The surface that this binder covered on bacterial General stress protein 26 was built from several strands and the helices and loops beside them, and it mixed aromatic, aliphatic and charged side chains. The binder was a 65-residue minibinder that met this surface mainly through its third helix. None of the designs was made or tested in a laboratory, so every structure and every effect on binding is a prediction.

The target sequence was: MPETKTHEEAVQKISKMIKKSRIVMLTTFTEEGHLHARPMAMQDIEFDGDLWFFTGKSSPKVHQIEDQPRVNVAFSDPEHQNYVSLSGRASLVIDAQKNKQFWTPAFEAWFPEGLDDPELALLKIHVDGAEYWDAPSSTVAHVVGFVQAKLTGKPGDPGDHAKVEL

The binder started as: SRDELNKAFSELKEAARKRDKEEFERALENVRRAIRRDKDLSEEEKEEGQKRANFIRALFYSFQH

Here is the predicted structure of the unmutated complex.
Amino acid sequence: MPETKTHEEAVQKISKMIKKSRIVMLTTFTEEGHLHARPMAMQDIEFDGDLWFFTGKSSPKVHQIEDQPRVNVAFSDPEHQNYVSLSGRASLVIDAQKNKQFWTPAFEAWFPEGLDDPELALLKIHVDGAEYWDAPSSTVAHVVGFVQAKLTGKPGDPGDHAKVEL
Amino acid sequence: SRDELNKAFSELKEAARKRDKEEFERALENVRRAIRRDKDLSEEEKEEGQKRANFIRALFYSFQH
């Protein structure tokens, strides 16, 4: 039986798994009620319970998350047999300071006016549940609600702090 | 050479700006080939170059959808 994982242990594990590739699949609901997914490229930043991606404000996924913010983020690395499924809520964030923090020249192809590009925005995903499969340990771990107590000191859901279930 | 790799990546970014999937994928393969054929790059540098190409490819499809 796998051990119950602490919230911090789960965050560190997930961060390492995703950091290797930084490419994930984001699934959103369409207006027609279907699930739609596309690759997303994360910046090389520490995962702390939130995921951040650049997006255009007029992108279809922005309309989709404004209508239904519930999303899934999936990561698959068959070479190392590492897999992650993240449940969360997406929101659009306009933040010039974070734009500057995350910006690299690679984004110039899509945002030719740079940090001043009127389409430039951030998609934030607040993760409230996670499952991962880590081949080196054969451990399956499930973590829920691992951001609330860290950010505000408020009580979270009694299950937020990661009793890991198979 | 470094100039050839910089030119290949610049052409890839230009193809991405046009948002033409077929042109982008052809430019991407040209980048990957330039990395593989480069005689001055270490194996670690070639691997990092391919990861950068993978990242740009993900951005292309991310911003289309």

Each variant was built on the best design up to that point, the current lead, and compared with it.

The first variant carried H65→D, at the binder's C-terminus, and its predicted affinity was higher. Histidine had rested against the target's H36 and R38. Aspartate hydrogen-bonded to H36, formed a salt bridge with R38 and added a backbone hydrogen bond with target K61. A negative charge plausibly suited this basic corner, and the variant became the current lead.

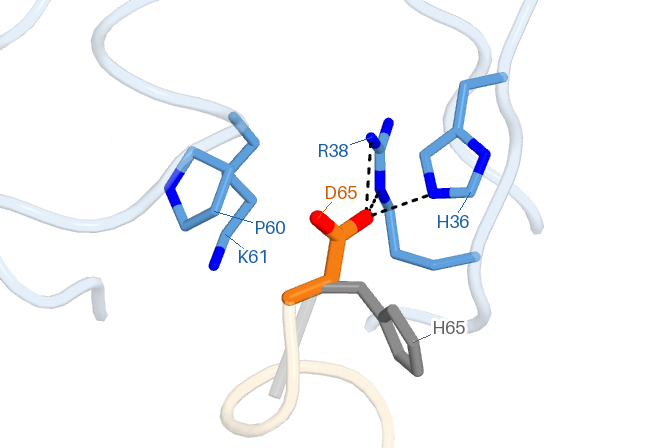
H65→D beside target H36, R38, P60 and K61, with the old side chain gray, the new one orange and target residues blue, as in all close-ups. The close-ups each come from a single predicted structure, whose polar contacts are dashed; the text goes by what most predictions agree on, which may be fewer bonds.

A58→F, in helix 3, was predicted to diminish binding severely. Alanine had fitted against target I23, whereas with phenylalanine the complex could not be modelled with confidence. The ring may have been too large for the space, though that remained a guess. The binder kept A58.

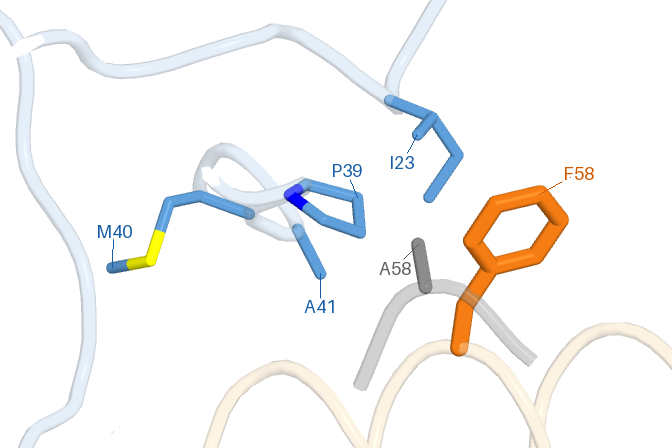
A58→F with target I23, P39, M40 and A41.

Next door, L59→A was expected to give a weaker binder. Leucine had reached the target's A41, F107 and W110, but alanine touched only W110, and the binder's D65 lost its bonds to target H36 and R38. New contacts from neighboring residues apparently could not replace the missing hydrophobic bulk, so leucine stayed.

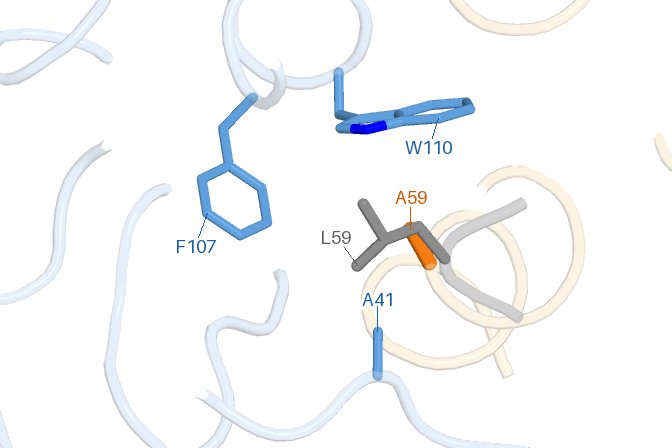
L59→A with target A41, F107 and W110.

F63→L, near the end of helix 3, brought a predicted loss. Phenylalanine had sat among four target aromatics, F54, F107, W110 and F111, and leucine reached only the last two. Filling this cluster seemed to take more than a hydrophobic side chain of moderate size, and the mutation was dropped.

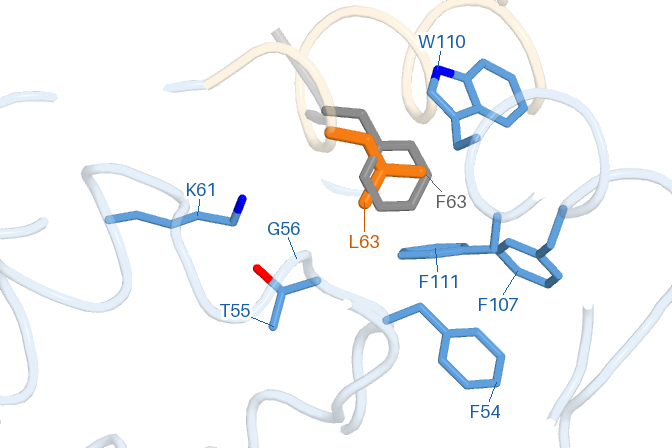
F63→L with target F54, T55, G56, K61, F107, W110 and F111.

F55→Q in helix 3, together with D65→N, was predicted to be harmful. Glutamine only grazed target R22 and A41, where phenylalanine had packed. Asparagine, much like aspartate but uncharged, gave up the salt bridge to target R38 and the hydrogen bond to H36. Either change could have been responsible, and neither was kept.

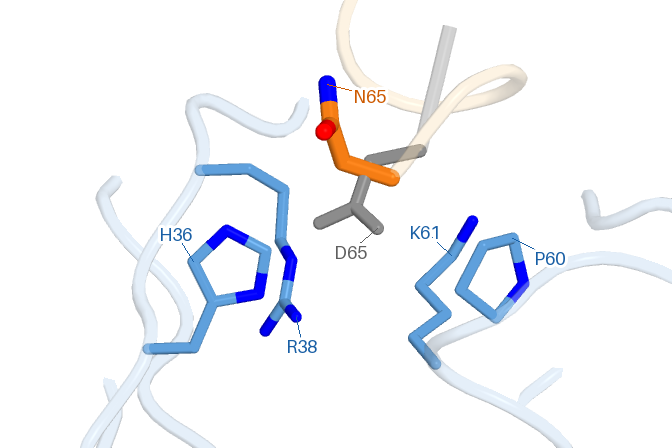
D65→N with target H36, R38, P60 and K61.

Pairing K13→P in helix 1 with K51→I in helix 3 left predicted affinity about the same. Position 13 lost a salt bridge with target E108 and now just brushed A109, while position 51, previously without a steady partner, leaned on target K20. The effects may have been small or may have cancelled. The current lead stood.

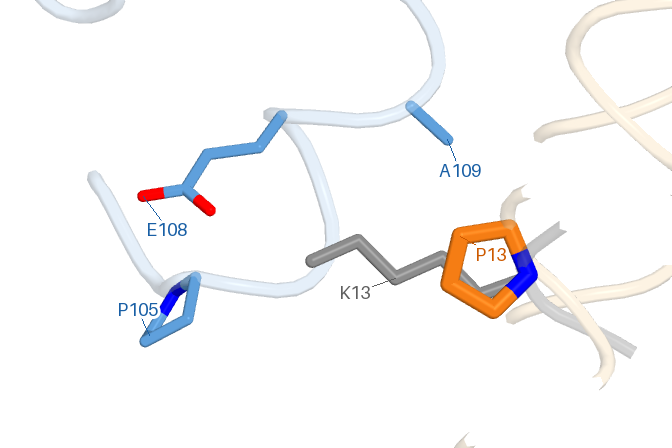
K13→P with target P105, E108 and A109.

Predicted affinity was lower for F60→Y, in helix 3, combined with D65→S. Tyrosine lay against target W110 as phenylalanine had. Serine stayed near target R38 but lacked the salt bridge and the hydrogen bond to H36. That was the more visible change, although the tyrosine could not be cleared of blame, and both were discarded.

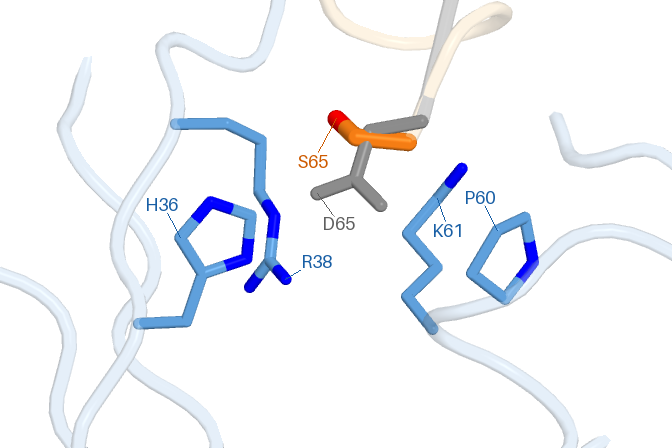
D65→S with target H36, R38, P60 and K61.

A variant with A16→N in helix 1 and R52→K in helix 3 was expected to be a weaker binder. Position 16 still touched target W110 and position 52 still had no lasting contact, but the binder's F60 slipped off W110. A larger, polar side chain may have disturbed the packing around that tryptophan. The pair was not retained.

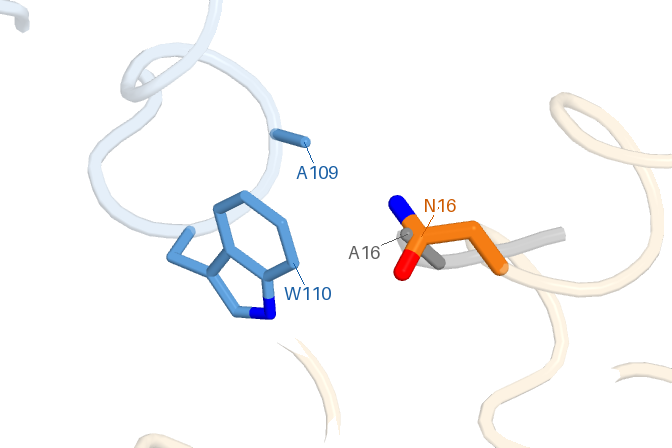
A16→N with target A109 and W110.

F60→L with D65→E was predicted to diminish binding and was set aside. Leucine preserved the contact with target W110. Glutamate preserved the charge, yet merely rested on target R38, without the salt bridge or the hydrogen bonds to H36 and K61. Its extra carbon may have misplaced the carboxylate, though its effect was not separated from the leucine's.

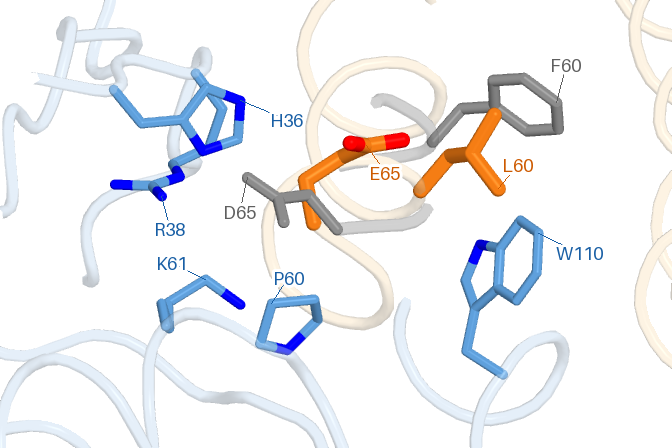
D65→E and F60→L with target H36, R38, P60, K61 and W110.

K13→L with F55→Y produced a large predicted gain. Leucine traded the salt bridge with target E108 for hydrophobic contact with A106 and A109. Tyrosine kept the ring against target R22 and A41 and added a hydrogen bond to the backbone of M42, while the binder's F60 lost touch with target W110. Both mutations made chemical sense, but their shares were unknown. Together they entered the current lead.

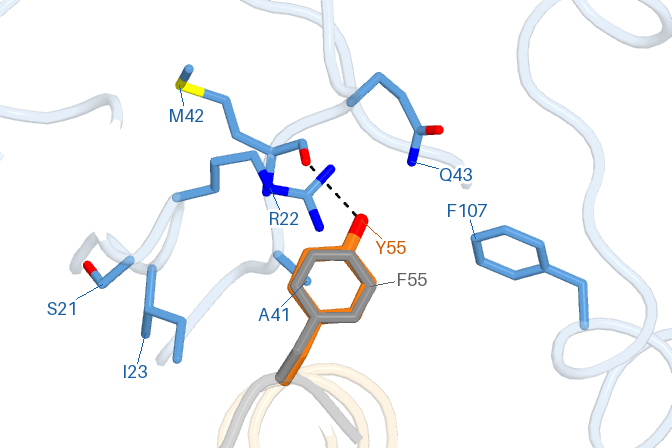
F55→Y with target S21, R22, I23, A41, M42, Q43 and F107.

F63→I was predicted to be very harmful. Isoleucine held on to target W110 and F111 and picked up T55 and a backbone hydrogen bond with G56, but it missed F54 and F107, just as leucine had. Its branching close to the backbone may also have suited the helix poorly. Phenylalanine remained.

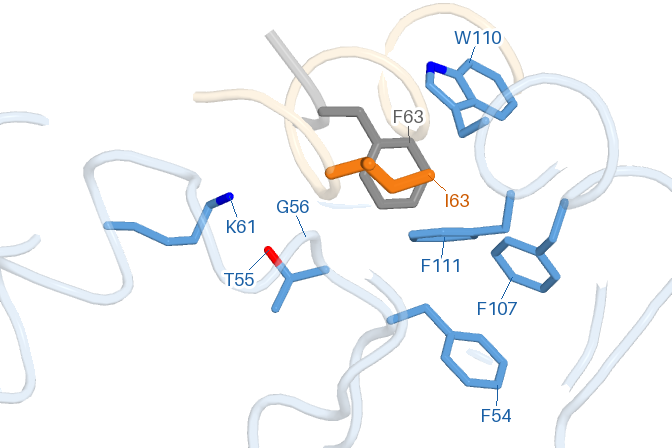
F63→I with target F54, T55, G56, K61, F107, W110 and F111.

For L59→M with F63→R, predicted affinity fell. Methionine reproduced leucine's contacts with target A41, F107 and W110. Arginine hydrogen-bonded to the target backbone at G56 and W110 but left F54 and F107, and the binder's L13 came away from target A106 and A109. A charge in the aromatic cluster was a plausible, unproven cause, and neither mutation went forward.

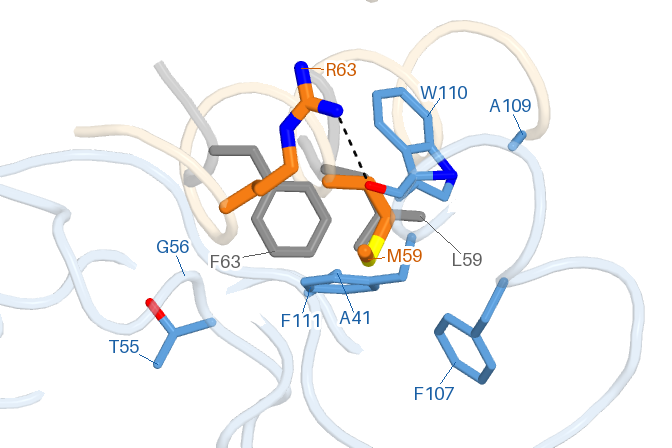
F63→R and L59→M with target A41, T55, G56, F107, A109, W110 and F111.

Combining Y55→Q with D65→S gave a predicted loss. Glutamine skimmed the target surface, without tyrosine's packing or its hydrogen bond to M42, and serine again lacked aspartate's bonds to target H36 and R38. The binder's R19 newly reached target A109 and W110, apparently without making up the difference. The current lead was unchanged.

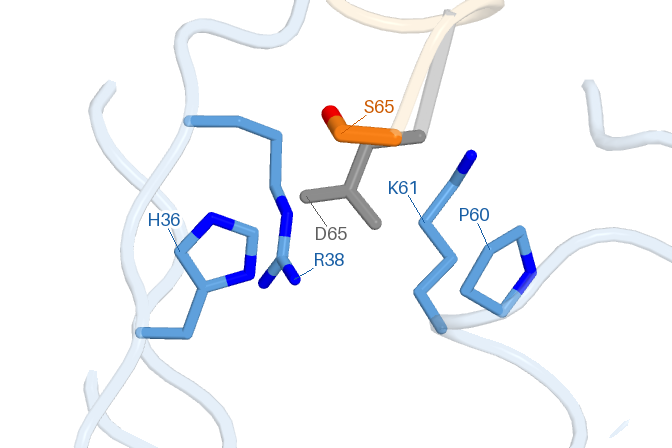
D65→S with target H36, R38, P60 and K61.

K21→E in helix 2, with S62→G in helix 3, was predicted to boost binding. Position 21 had no steady target contact before or after. Glycine gave up serine's contact with target M40 but kept the backbone hydrogen bond to K61. Elsewhere, the binder's R19 bonded to the backbone of target A109, R19 and F60 both settled against target W110, and the binder's L13 left A109. The binder may have reseated itself, but the local contacts did not explain the result. Both mutations joined the current lead.

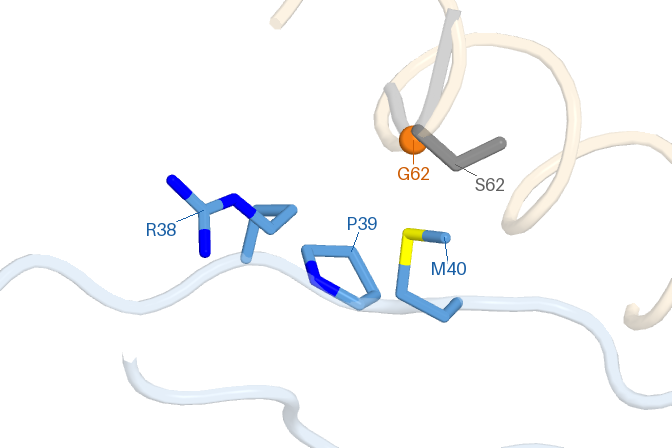
S62→G with target R38, P39 and M40.

I56→M and Y61→V, both in helix 3, were together expected to make a weaker binder. Methionine packed against target A106 and W110, where isoleucine had only grazed W110, and valine touched target P39 as tyrosine had. Losing a broad ring over that proline might have mattered, but the contacts showed no clear cause. Both were left behind.

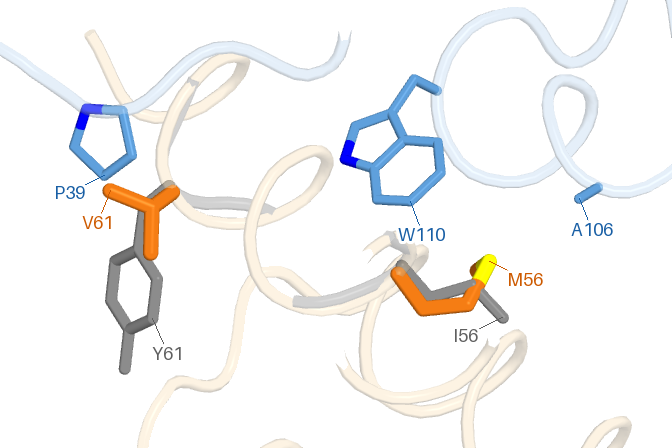
I56→M and Y61→V with target P39, A106 and W110.

With L13→I, predicted affinity was lower. Both isomers contacted target A106, so the contacts offered no explanation. Isoleucine's different shape, or its weaker preference for helices, may have counted against it, and leucine was retained.

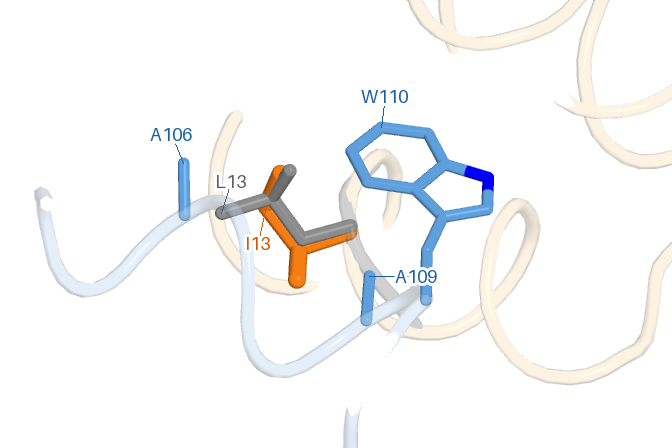
L13→I with target A106, A109 and W110.

D65→A was predicted to be harmful. Alanine still lay against target R38 and made backbone hydrogen bonds with it and with K61, but the salt bridge and the bond to H36 were gone. As a lone mutation, it pointed directly to the value of the carboxylate, and aspartate stayed.

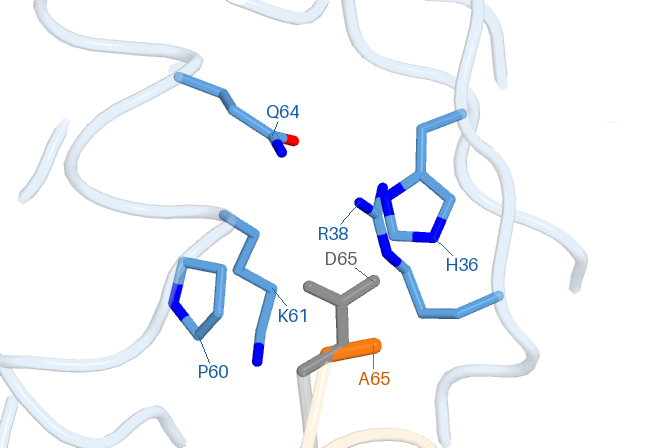
D65→A with target H36, R38, P60, K61 and Q64.

Y55→W with F63→S led to a large predicted loss. Tryptophan kept the contacts with target R22, A41 and M42 and reached F107, but lacked a hydrogen bond to Q43 that tyrosine made in the current lead. Serine retained only W110 from the target's aromatic cluster. The emptied cluster fitted the earlier results at position 63, although tryptophan's own effect was unknown. Neither was adopted.

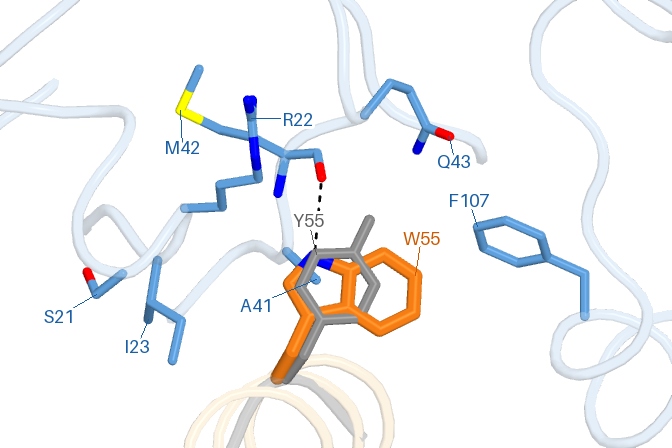
Y55→W with target S21, R22, I23, A41, M42, Q43 and F107.

K51→E with G62→D was predicted to diminish binding. Glutamate formed a salt bridge with target K20, which lysine had hardly touched, and aspartate formed another with K61 while contacting M40. However, the binder's R19 left target A109 and W110, and its A58 left target A41. The new ion pairs may have come at the cost of a close fit, and the pair was rejected.

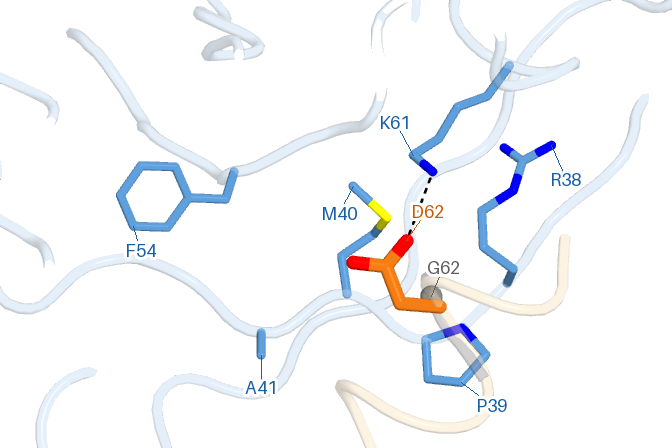
G62→D with target R38, P39, M40, A41, F54 and K61.

The best design overall therefore carried K13→L, K21→E, F55→Y, S62→G and H65→D. It was expected to be a far stronger binder than the starting design, and its interface was modelled with confidence.

Its sequence was: SRDELNKAFSELLEAARKRDEEEFERALENVRRAIRRDKDLSEEEKEEGQKRANYIRALFYGFQD

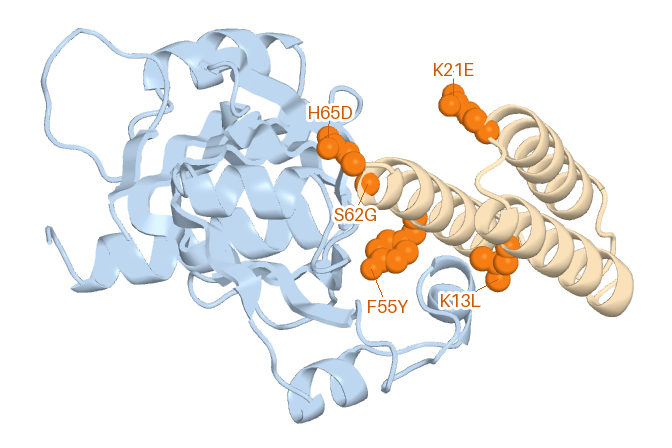
The whole final complex, with the target pale blue, the binder pale orange and side chains that differ from the start as orange spheres.

For this target, the predictions favored a hydrophobic core along binder helix 3. They called for phenylalanine at 63 to fill the cluster of target F54, F107, W110 and F111, leucine at 59 to span target A41, F107 and W110, and a small alanine at 58 against target I23. Binder A16, R19 and F60 also gathered around target W110, and the binder's Y61 covered target P39.

At the edges, the predictions favored aspartate at binder position 65, facing target H36 and R38, and leucine over isoleucine at 13, against target A106. Tyrosine at 55, which combined packing with hydrogen bonds to the target, and glycine at 62 also belonged to the preferred design, though each arrived with another mutation.

The predictions argued against a bulky ring at 58, shrinking 59, replacing the ring at 63 with an aliphatic or polar side chain, and removing the carboxylate at 65. Extra salt bridges alone did not guarantee a predicted gain when packing was lost elsewhere.